Interviewer: The target is a DUF5069 domain-containing protein from Verrucomicrobiota, and the chain shown may be only one domain of it. The binder is a nanobody of 112 residues, and both chains are numbered sequentially.
Target: MPSVPGLRSAREKVGRLVYFGRMLDKVRLHARGLLPPDFVTNLGYGVPRSLDGRCCTFLGVRYEALVARVLQGGSDEEILAWAHANGTPRSDADCELFNAFMSKRGWRDDGSETLRRRIVEFGLTGKPIDTYFDLFDYDEGRAS
Starting nanobody: EVQLVESGGGLVQAGGSLRLSCVASGITISGRLMAWYRQPPGNERDWVATISKDGTYYADSVKGRFTVSRDNAKNTLYLQMNSLEPEDTATYYCWDWLGNIWGQGTLVTVSS

Computed backbone of the complex, before any changes:
Amino acid sequence: MPSVPGLRSAREKVGRLVYFGRMLDKVRLHARGLLPPDFVTNLGYGVPRSLDGRCCTFLGVRYEALVARVLQGGSDEEILAWAHANGTPRSDADCELFNAFMSKRGWRDDGSETLRRRIVEFGLTGKPIDTYFDLFDYDEGRAS
Amino acid sequence: EVQLVESGGGLVQAGGSLRLSCVASGITISGRLMAWYRQPPGNERDWVATISKDGTYYADSVKGRFTVSRDNAKNTLYLQMNSLEPEDTATYYCWDWLGNIWGQGTLVTVSS
């Protein structure tokens, strides 16, 4: 799958938090009609235990409230500050634990079977993909 | 097969009120994230208000004057617009977040 302009890597941080910036990009792209249909099914609304959902649970905000805040505009840092003020304040140490979990999702955990199936479905058999973050990088052309 | 149809727009004096309706078919709007946008003449679409199962949210420019609500039995989304100003003149659209479905819009003109 070719790269999606405006969609950053899940590994990129806003503040000390991986994935958050990518989650905001998905909301922004979807609102503009620019998010490819395959990604729409991965939006956090109505999908339990998704990476969007896990990020929102960590921050203590509901996904729908985050979407509404993103649609108001503003920078990633402003939206992250809003999330901390309206949710659960998180330390740098909390973010380190969250980052480790998110970065390793799919490796020797209850997501591994699904990840292996997705690797085949995406035509990526034989690539060094151990996590969902790896899958995104190969699928979206950031890795080869 | 999924349609959103807005109505209730028209010409109104500054300070007046209008209630816009958005009737949905092909989806059930209960619990869904739905929004109102507006497009002023010659400008981009601007977000106005959002309703979700968790609550309602408003752009700063309309907070306190506009109220979004829905009637699940009628499968209809509403925008109550009070204390209208000429700057509120726009075509108003309802939008389904998950399906990325837009209505065709209803024109609101606020005269001074």
């Amino acid at each position: 799958m070719p790269s999606v302009p405006g969609l950053r890597s899940a590994r990129e941080k806003v503040g000390r938090l991986v994935y958050f910036g990518r989650m905001l990009d998905k909301v922004r792209l979807h609102a503009r009609g620019l998010l490819p249909p395959d990604f729409v099914t991965n939006l956090g609304y109505g999908v339990p235990r998704s990476l969007d959902g896990r990020c929102c649970t960590f921050l203590g905000v509901r996904y729908e409230a985050l979407v509404a805040r993103v649609l108001q505009g503003g920078s990633d840092e402003e939206i992250l500050a809003w999330a901390h003020a309206n949710g659960t304040p998180r330390s740098d140490a909390d973010c380190e634990l969250f980052n480790a979990f998110m970065s390793k999702r799919g490796w020797r955990d209850d997501g591994s079977e699904t990840l292996r199936r997705r690797i085949v479905e995406f035509g990526l058999t034989g690539k060094p993909i151990d996590t969902y973050f790896d899958l995104f990088d190969y699928d979206e052309g950031r890795a080869s | 097969e999924v349609q959103l149809v807005e109505s209730g727009g028209g010409l109104v004096q500054a300070g007046g009120s209008l209630r816009l309706s958005c009737v949905a078919s092909g989806i059930t709007i209960s619990g869904r994230l739905m929004a109102w946008y507006r497009q002023p003449p010659g400008n981009e679409r601007d977000w106005v208000a959002t309703i979700s199962k968790d609550g309602t949210y408003y752009a700063d420019s309309v907070k306190g004057r506009f109220t979004v609500s829905r009637d699940n039995a009628k499968n209809t989304l509403y925008l109550q617009m009070n204390s209208l100003e000429p700057e509120d003149t726009a075509t108003y659209y309802c939008w389904d977040w998950l399906g990325n479905i837009w209505g065709q819009g209803t024109l609101v003109t606020v005269s001074s």
Where on the target is the site?

Designer: It combines helical residues (H30, A31, V40, Y63, E64, A65, V67, A68, L71, Q72) with loop residues (G33, L43, Y45, R62). Much of it is greasy or aromatic, with R62 and E64 adding charge. The starting nanobody has no reliably predicted placement there. Every verdict on binding comes from a computed score of a predicted interface, and the structures are computed too; nothing here is measured.

Interviewer: Round 1 makes G31->R in CDR1 and D54->Q in CDR2. What happens?

Designer: G31->R/D54->Q is predicted to diminish binding, so the starting sequence remains the template. Neither version has a trustworthy pose, so contacts can't explain the result. The chemical change is clear, though: a positive charge arrives at 31 and a negative one leaves 54.

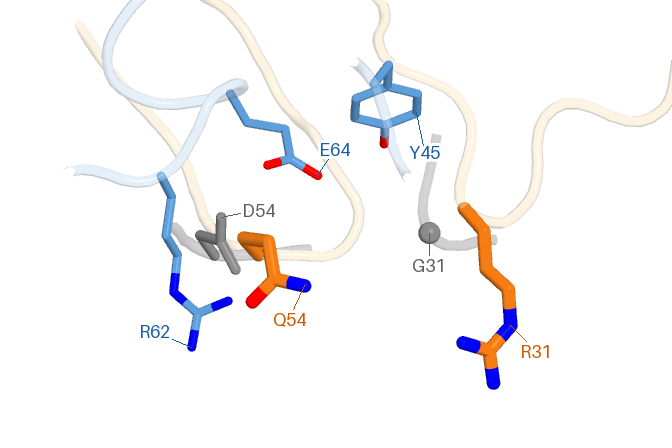
G31->R and D54->Q, with old side chains gray, new ones orange, and target residues Y45, R62 and E64 blue. These views use one predicted model apiece and draw its polar contacts as dashes; some don't hold up in repeat predictions, and the text doesn't count them.

Interviewer: Round 2 joins two CDR2 mutations, S52->A and K53->R, with W97->F in CDR3.

Designer: S52->A/K53->R/W97->F is predicted to boost binding and becomes the template. A placement now emerges. F97 lies against the target's H30, L43, Y63 and V67, and its backbone hydrogen-bonds to H30. A52 touches E64, while R53 has no lasting contact. An apolar ring probably suits that mostly greasy surface, but the three mutations can't be credited separately.

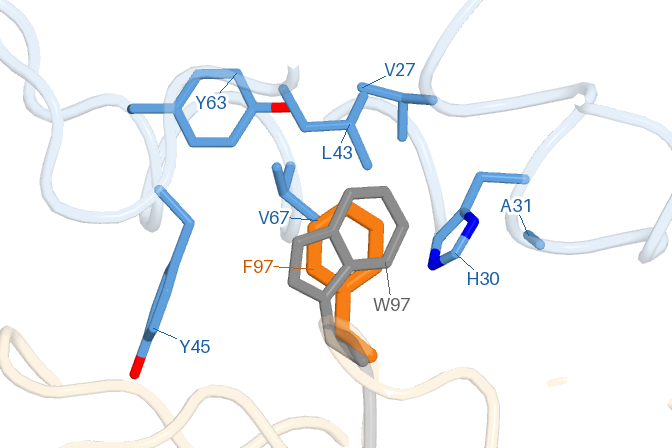
W97->F beside target residues H30, L43, Y63 and V67.

Interviewer: Round 3 stays in CDR2, with D54->E and Y57->F.

Designer: D54->E/Y57->F is also predicted to boost binding, and it is carried forward. E54 keeps the salt bridge D54 had with the target's R62, and F57 still rests on A68, as Y57 did. Binder residue W95 gains contact with H30, yet backbone hydrogen bonds from 31, 32 and 33 to Y45 disappear. The contacts don't clearly account for the gain.

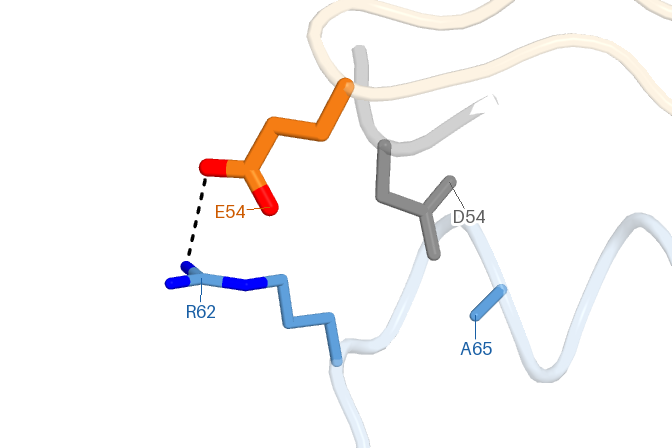
D54->E near target residues R62 and A65.

Interviewer: Round 4 puts a large ring in CDR1 and takes one out of CDR3: L33->W and F97->A.

Designer: L33->W/F97->A is predicted to diminish binding, and the template stays. The whole pose changes. L33 touched E64 and V67; W33 reaches V27, H30, A31, Y45 and V67, with a hydrogen bond to Y45. But A97 only grazes V67, A68 and L71, and the backbone bond to H30 is gone. Alanine probably offers too little surface here, though W33 could share the blame.

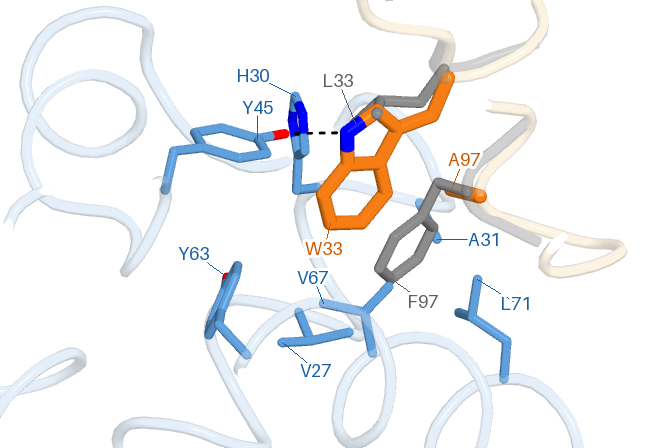
L33->W and F97->A near target residues H30, Y45 and V67, with the old binder laid onto the new pose.

Interviewer: Round 5 returns two positions to their starting residues, E54->D and F97->W.

Designer: E54->D/F97->W is predicted to diminish binding greatly, so the template holds. D54 retains the salt bridge to R62. W97 keeps its backbone bond to H30 and gains V27 and A31, but loses Y63, while W95 loses H30. The larger ring may fit less well, though the pair doesn't prove it.

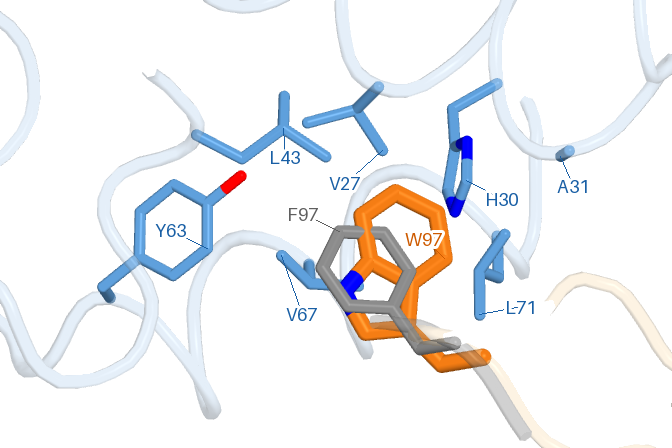
F97->W among target residues V27, H30, L43, Y63 and V67.

Interviewer: Round 6 tries L33->M in CDR1 with N100->A in CDR3.

Designer: L33->M/N100->A is predicted to diminish binding greatly, and the template is unchanged. In the template, L33 meets E64 and V67, and N100 lies against H30. The variant has no dependable pose, so its new contacts are unknown. Alanine does remove N100's polar group, a possible cause.

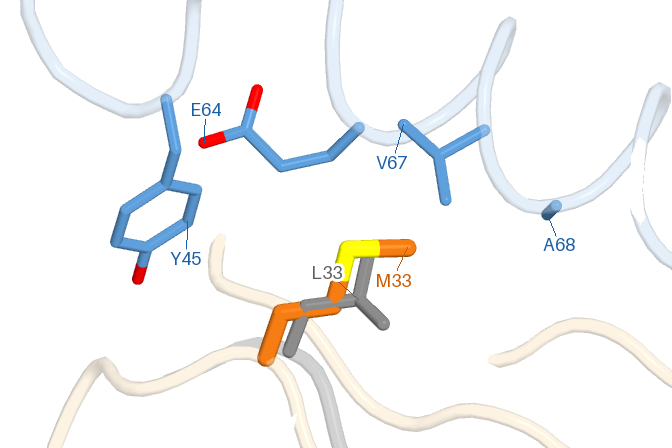
L33->M near target residues Y45, E64, V67 and A68.

Interviewer: Round 7 works on the same two positions, with L33->S and N100->L.

Designer: L33->S/N100->L is predicted to diminish binding greatly; the template stays put. Again the model can't place the variant convincingly. Serine is small and polar where leucine met V67, which probably costs greasy contact, but leucine at 100 changes the chemistry beside H30 as well.

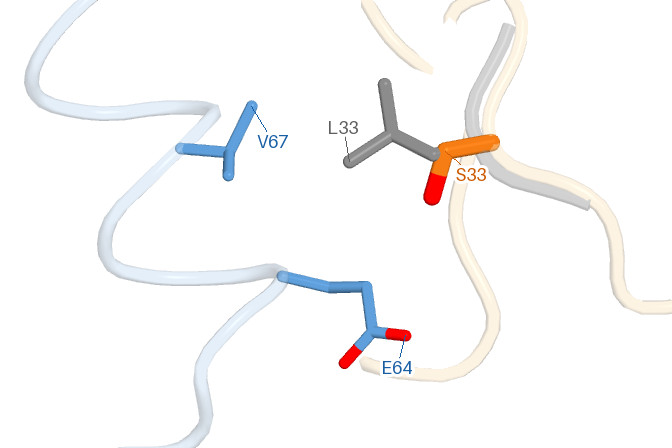
L33->S near target residues E64 and V67, with the variant laid onto the earlier design's pose.

Interviewer: Round 8 has three mutations: G31->N, E54->G and F97->W.

Designer: G31->N/E54->G/F97->W is predicted to diminish binding greatly, leaving the template as it was. No pose can be relied on. Glycine has no side chain to form the salt bridge E54 makes with R62, a likely cost. G31 had no steady contact to lose, and tryptophan at 97 is again part of a losing combination.

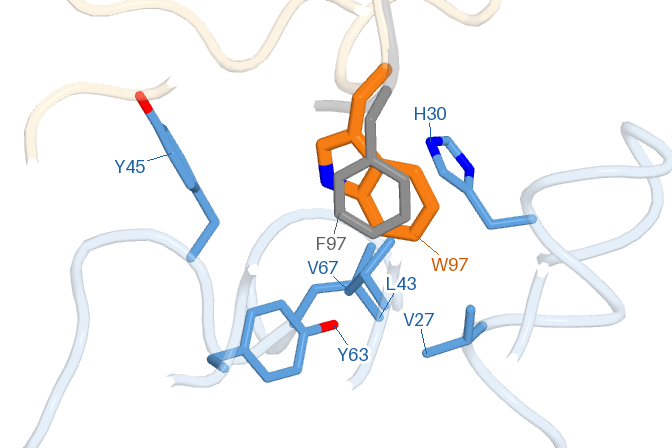
F97->W near target residues H30, L43, Y63 and V67.

Interviewer: Round 9 is confined to CDR1: G31->S and L33->M.

Designer: G31->S/L33->M is predicted to boost binding greatly, and it becomes the template. S31's backbone now bonds to Y45. M33 keeps L33's contacts with E64 and V67 and adds Y45 and Y63. Around them, R53's backbone also bonds to Y45, A52 touches Y45 and W47 reaches A68, while T50, E54 and W95 each give up a contact. Methionine's longer apolar side chain plausibly helps. L33->M also appears in round 6, so its effect seems to depend on its partner.

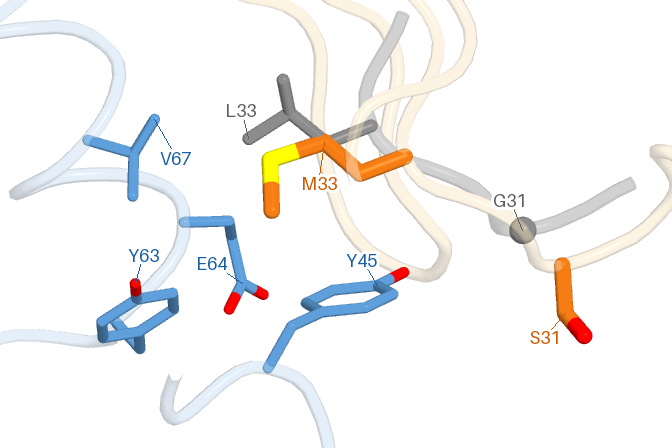
G31->S and L33->M near target residues Y45, Y63, E64 and V67.

Interviewer: Round 10 pairs E54->W in CDR2 with F97->L in CDR3.

Designer: E54->W/F97->L is predicted to diminish binding greatly, and the template stays. E54 now meets R62 through a backbone hydrogen bond, and F97 still covers H30, L43, Y63 and V67. The variant's pose is too uncertain to compare. Leucine is greasy but not aromatic, and tryptophan at 54 removes an acid near R62; either could hurt.

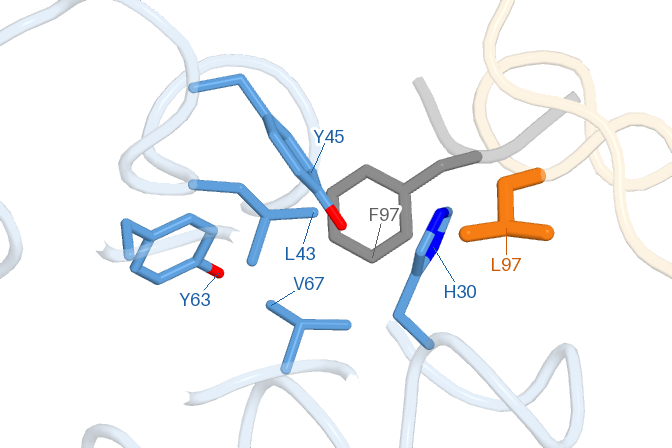
F97->L near target residues H30, L43, Y63 and V67.

Interviewer: Round 11 reverses one CDR1 change and alters CDR2: M33->L and F57->Q.

Designer: M33->L/F57->Q is predicted to diminish binding greatly, so neither is kept. L33 loses Y45 and Y63. Q57 gives up E64 and A65, holding A68 and gaining Q72 with a hydrogen bond. A52 loses both Y45 and E64, and R53 comes near the like-charged R62. The new polar contact apparently doesn't repay the lost apolar ones.

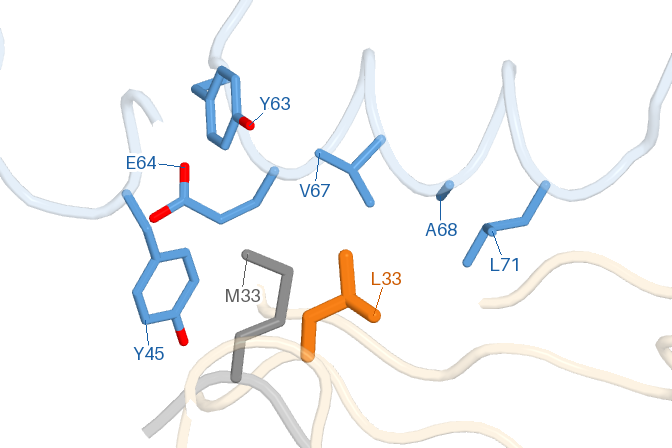
M33->L near target residues Y45, Y63, E64 and V67.

Interviewer: Round 12 combines M33->L, G55->S in CDR2, and F97->W.

Designer: M33->L/G55->S/F97->W is predicted to diminish binding greatly, and the template remains. L33 again lacks Y45 and Y63. W97 keeps the backbone bond to H30 and picks up V27, but loses Y63. S55 just brushes R62, and D60's backbone bond to Q72 vanishes. Reduced contact with the two tyrosines is a plausible cause, shared between positions 33 and 97.

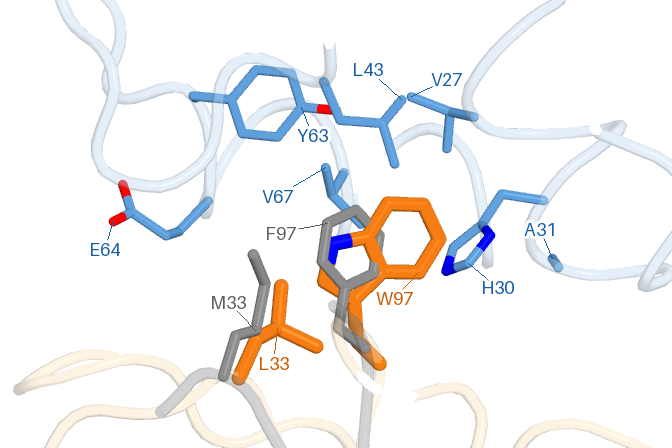
M33->L and F97->W near target residues H30, L43, Y63, E64 and V67.

Interviewer: Round 13 offers F57->W and N100->D.

Designer: F57->W/N100->D is predicted to diminish binding greatly; the template carries on. F57 lies on E64, A65 and A68, and N100 on H30. Without a believable pose, the replacements' contacts can't be read. Tryptophan may be too bulky at 57, while aspartate brings a negative charge to 100; the round can't separate them.

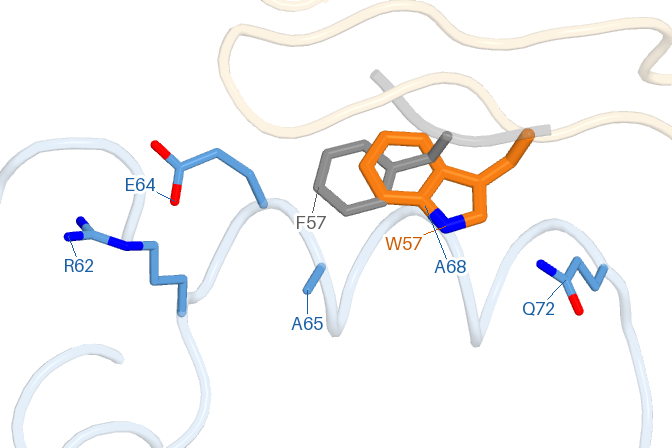
F57->W near target residues E64, A65, A68 and Q72.

Interviewer: Round 14 enlarges a CDR2 side chain with A52->L and changes CDR3 with N100->I.

Designer: A52->L/N100->I is predicted to diminish binding greatly, so the template is kept. The pose shifts. L52 trades Y45 for A68 while keeping E64, and I100 leaves H30 to skim V40. S31's backbone bond to Y45 is lost, and W47 moves off A68 and Q72 onto A31. The Y37 side chain does gain a hydrogen bond to H30's backbone. Leucine's extra bulk may force the shift, but I100 may too.

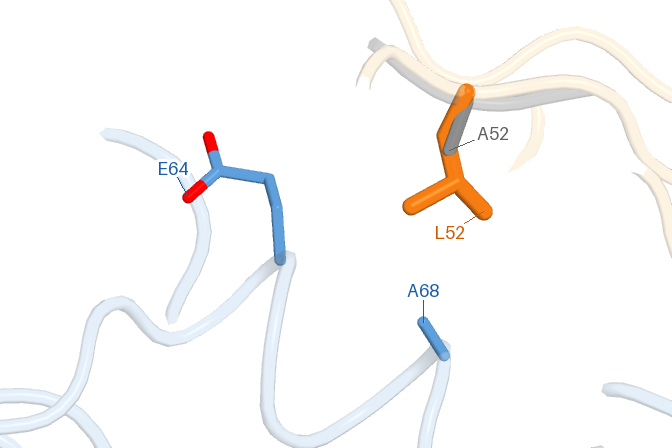
A52->L near target residues E64 and A68, with the old binder laid onto the new pose.

Interviewer: Round 15 takes T50->I in CDR2 with F97->N and N100->Y in CDR3.

Designer: T50->I/F97->N/N100->Y is predicted to diminish binding greatly, and the template doesn't move. T50 has only a marginal touch on L71, whereas F97 and N100 both meet H30. The variant has no firm pose. Replacing the apolar ring at 97 with a polar amide is a likely problem, though not an isolated one.

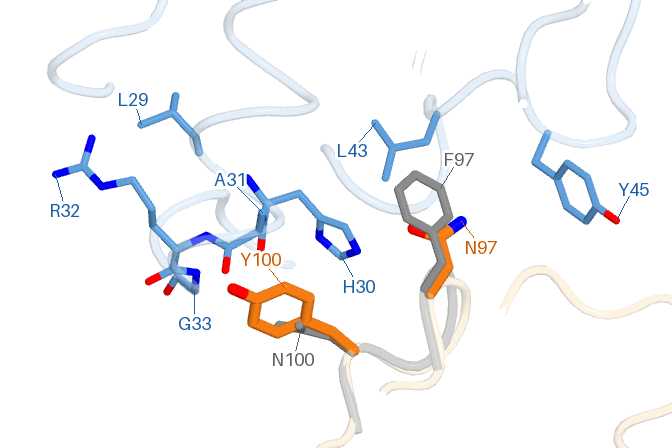
F97->N and N100->Y near target residues H30, L43 and Y45, with the variant laid onto the earlier design's pose.

Interviewer: Round 16 tries E54->R and, in CDR3, L98->I.

Designer: E54->R/L98->I is predicted to diminish binding greatly; the template survives intact. E54 sits by R62, and L98 rests on Y45. The new pose is unresolved. Arginine facing arginine suggests charge repulsion, while L98->I is a subtler change of shape whose share is unknown.

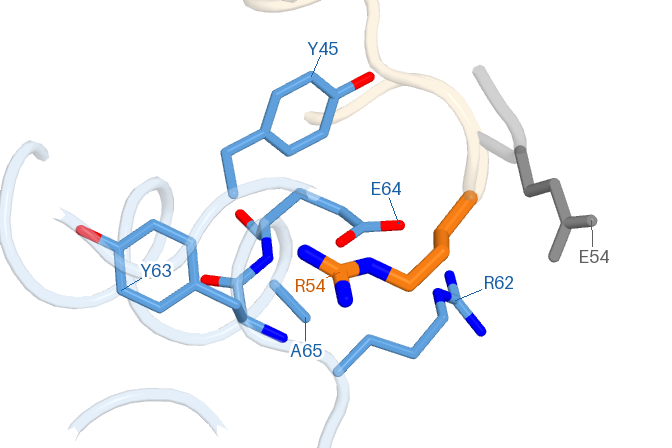
E54->R near target residues R62, E64 and Y45, with the variant laid onto the earlier design's pose.

Interviewer: Round 17 introduces three aromatics: M33->W, E54->Y and F57->W.

Designer: M33->W/E54->Y/F57->W is predicted to diminish binding greatly, and the template stays. M33 spans Y45, Y63, E64 and V67, and F57 covers E64, A65 and A68. No reliable pose shows what replaces those contacts. Three larger side chains may simply crowd the interface, and the acid near R62 is gone too.

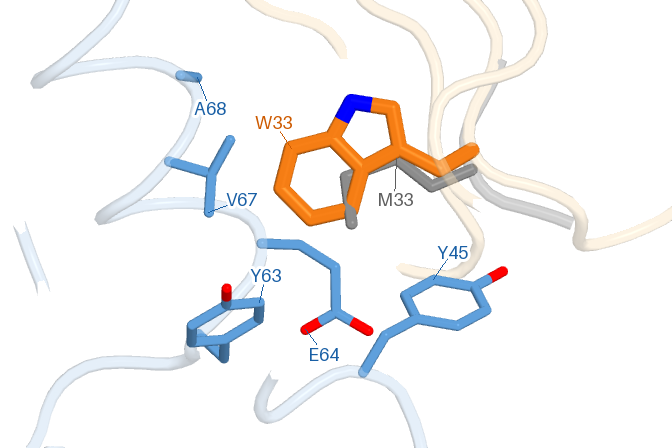
M33->W near target residues Y45, Y63, E64 and V67.

Interviewer: So which design stands at the end?

Designer: The round 9 template, predicted to bind far better than the start. It carries G31->S, L33->M, S52->A, K53->R, D54->E, Y57->F and W97->F.
Final design: EVQLVESGGGLVQAGGSLRLSCVASGITISSRMMAWYRQPPGNERDWVATIAREGTFYADSVKGRFTVSRDNAKNTLYLQMNSLEPEDTATYYCWDFLGNIWGQGTLVTVSS

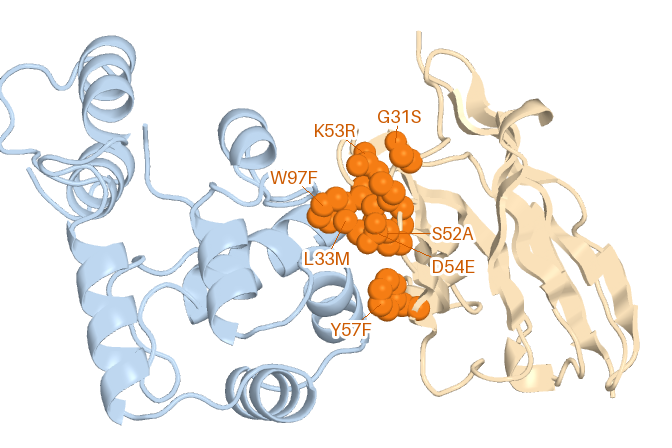
The whole final complex, target pale blue and binder pale orange, with side chains that differ from the start as orange spheres.

Interviewer: What does this target want from a binder?

Designer: The predictions favor phenylalanine at 97, against H30, L43, Y63 and V67; alanine, leucine, asparagine and tryptophan all appear in losing rounds. They favor a flexible, apolar methionine at 33, reaching Y45, Y63, E64 and V67, alongside serine at 31, whose backbone bonds to Y45. At 57, phenylalanine suits E64, A65 and A68 better than glutamine or tryptophan seems to. At 52, small alanine fits beside Y45 and E64.

Near R62, keep an acid at 54: glutamate is in the best design, and neutral or positive replacements appear only in losing rounds. Keep N100 by H30, since all five substitutes fail in company, and leave W47, W95 and L98 to their contacts with the helices and Y45. Avoid extra bulk at 33, 52 and 57, and positive charge at 54. Most of these mutations were tried together, so the lessons about single positions remain tentative, and whether any design really binds is unknown.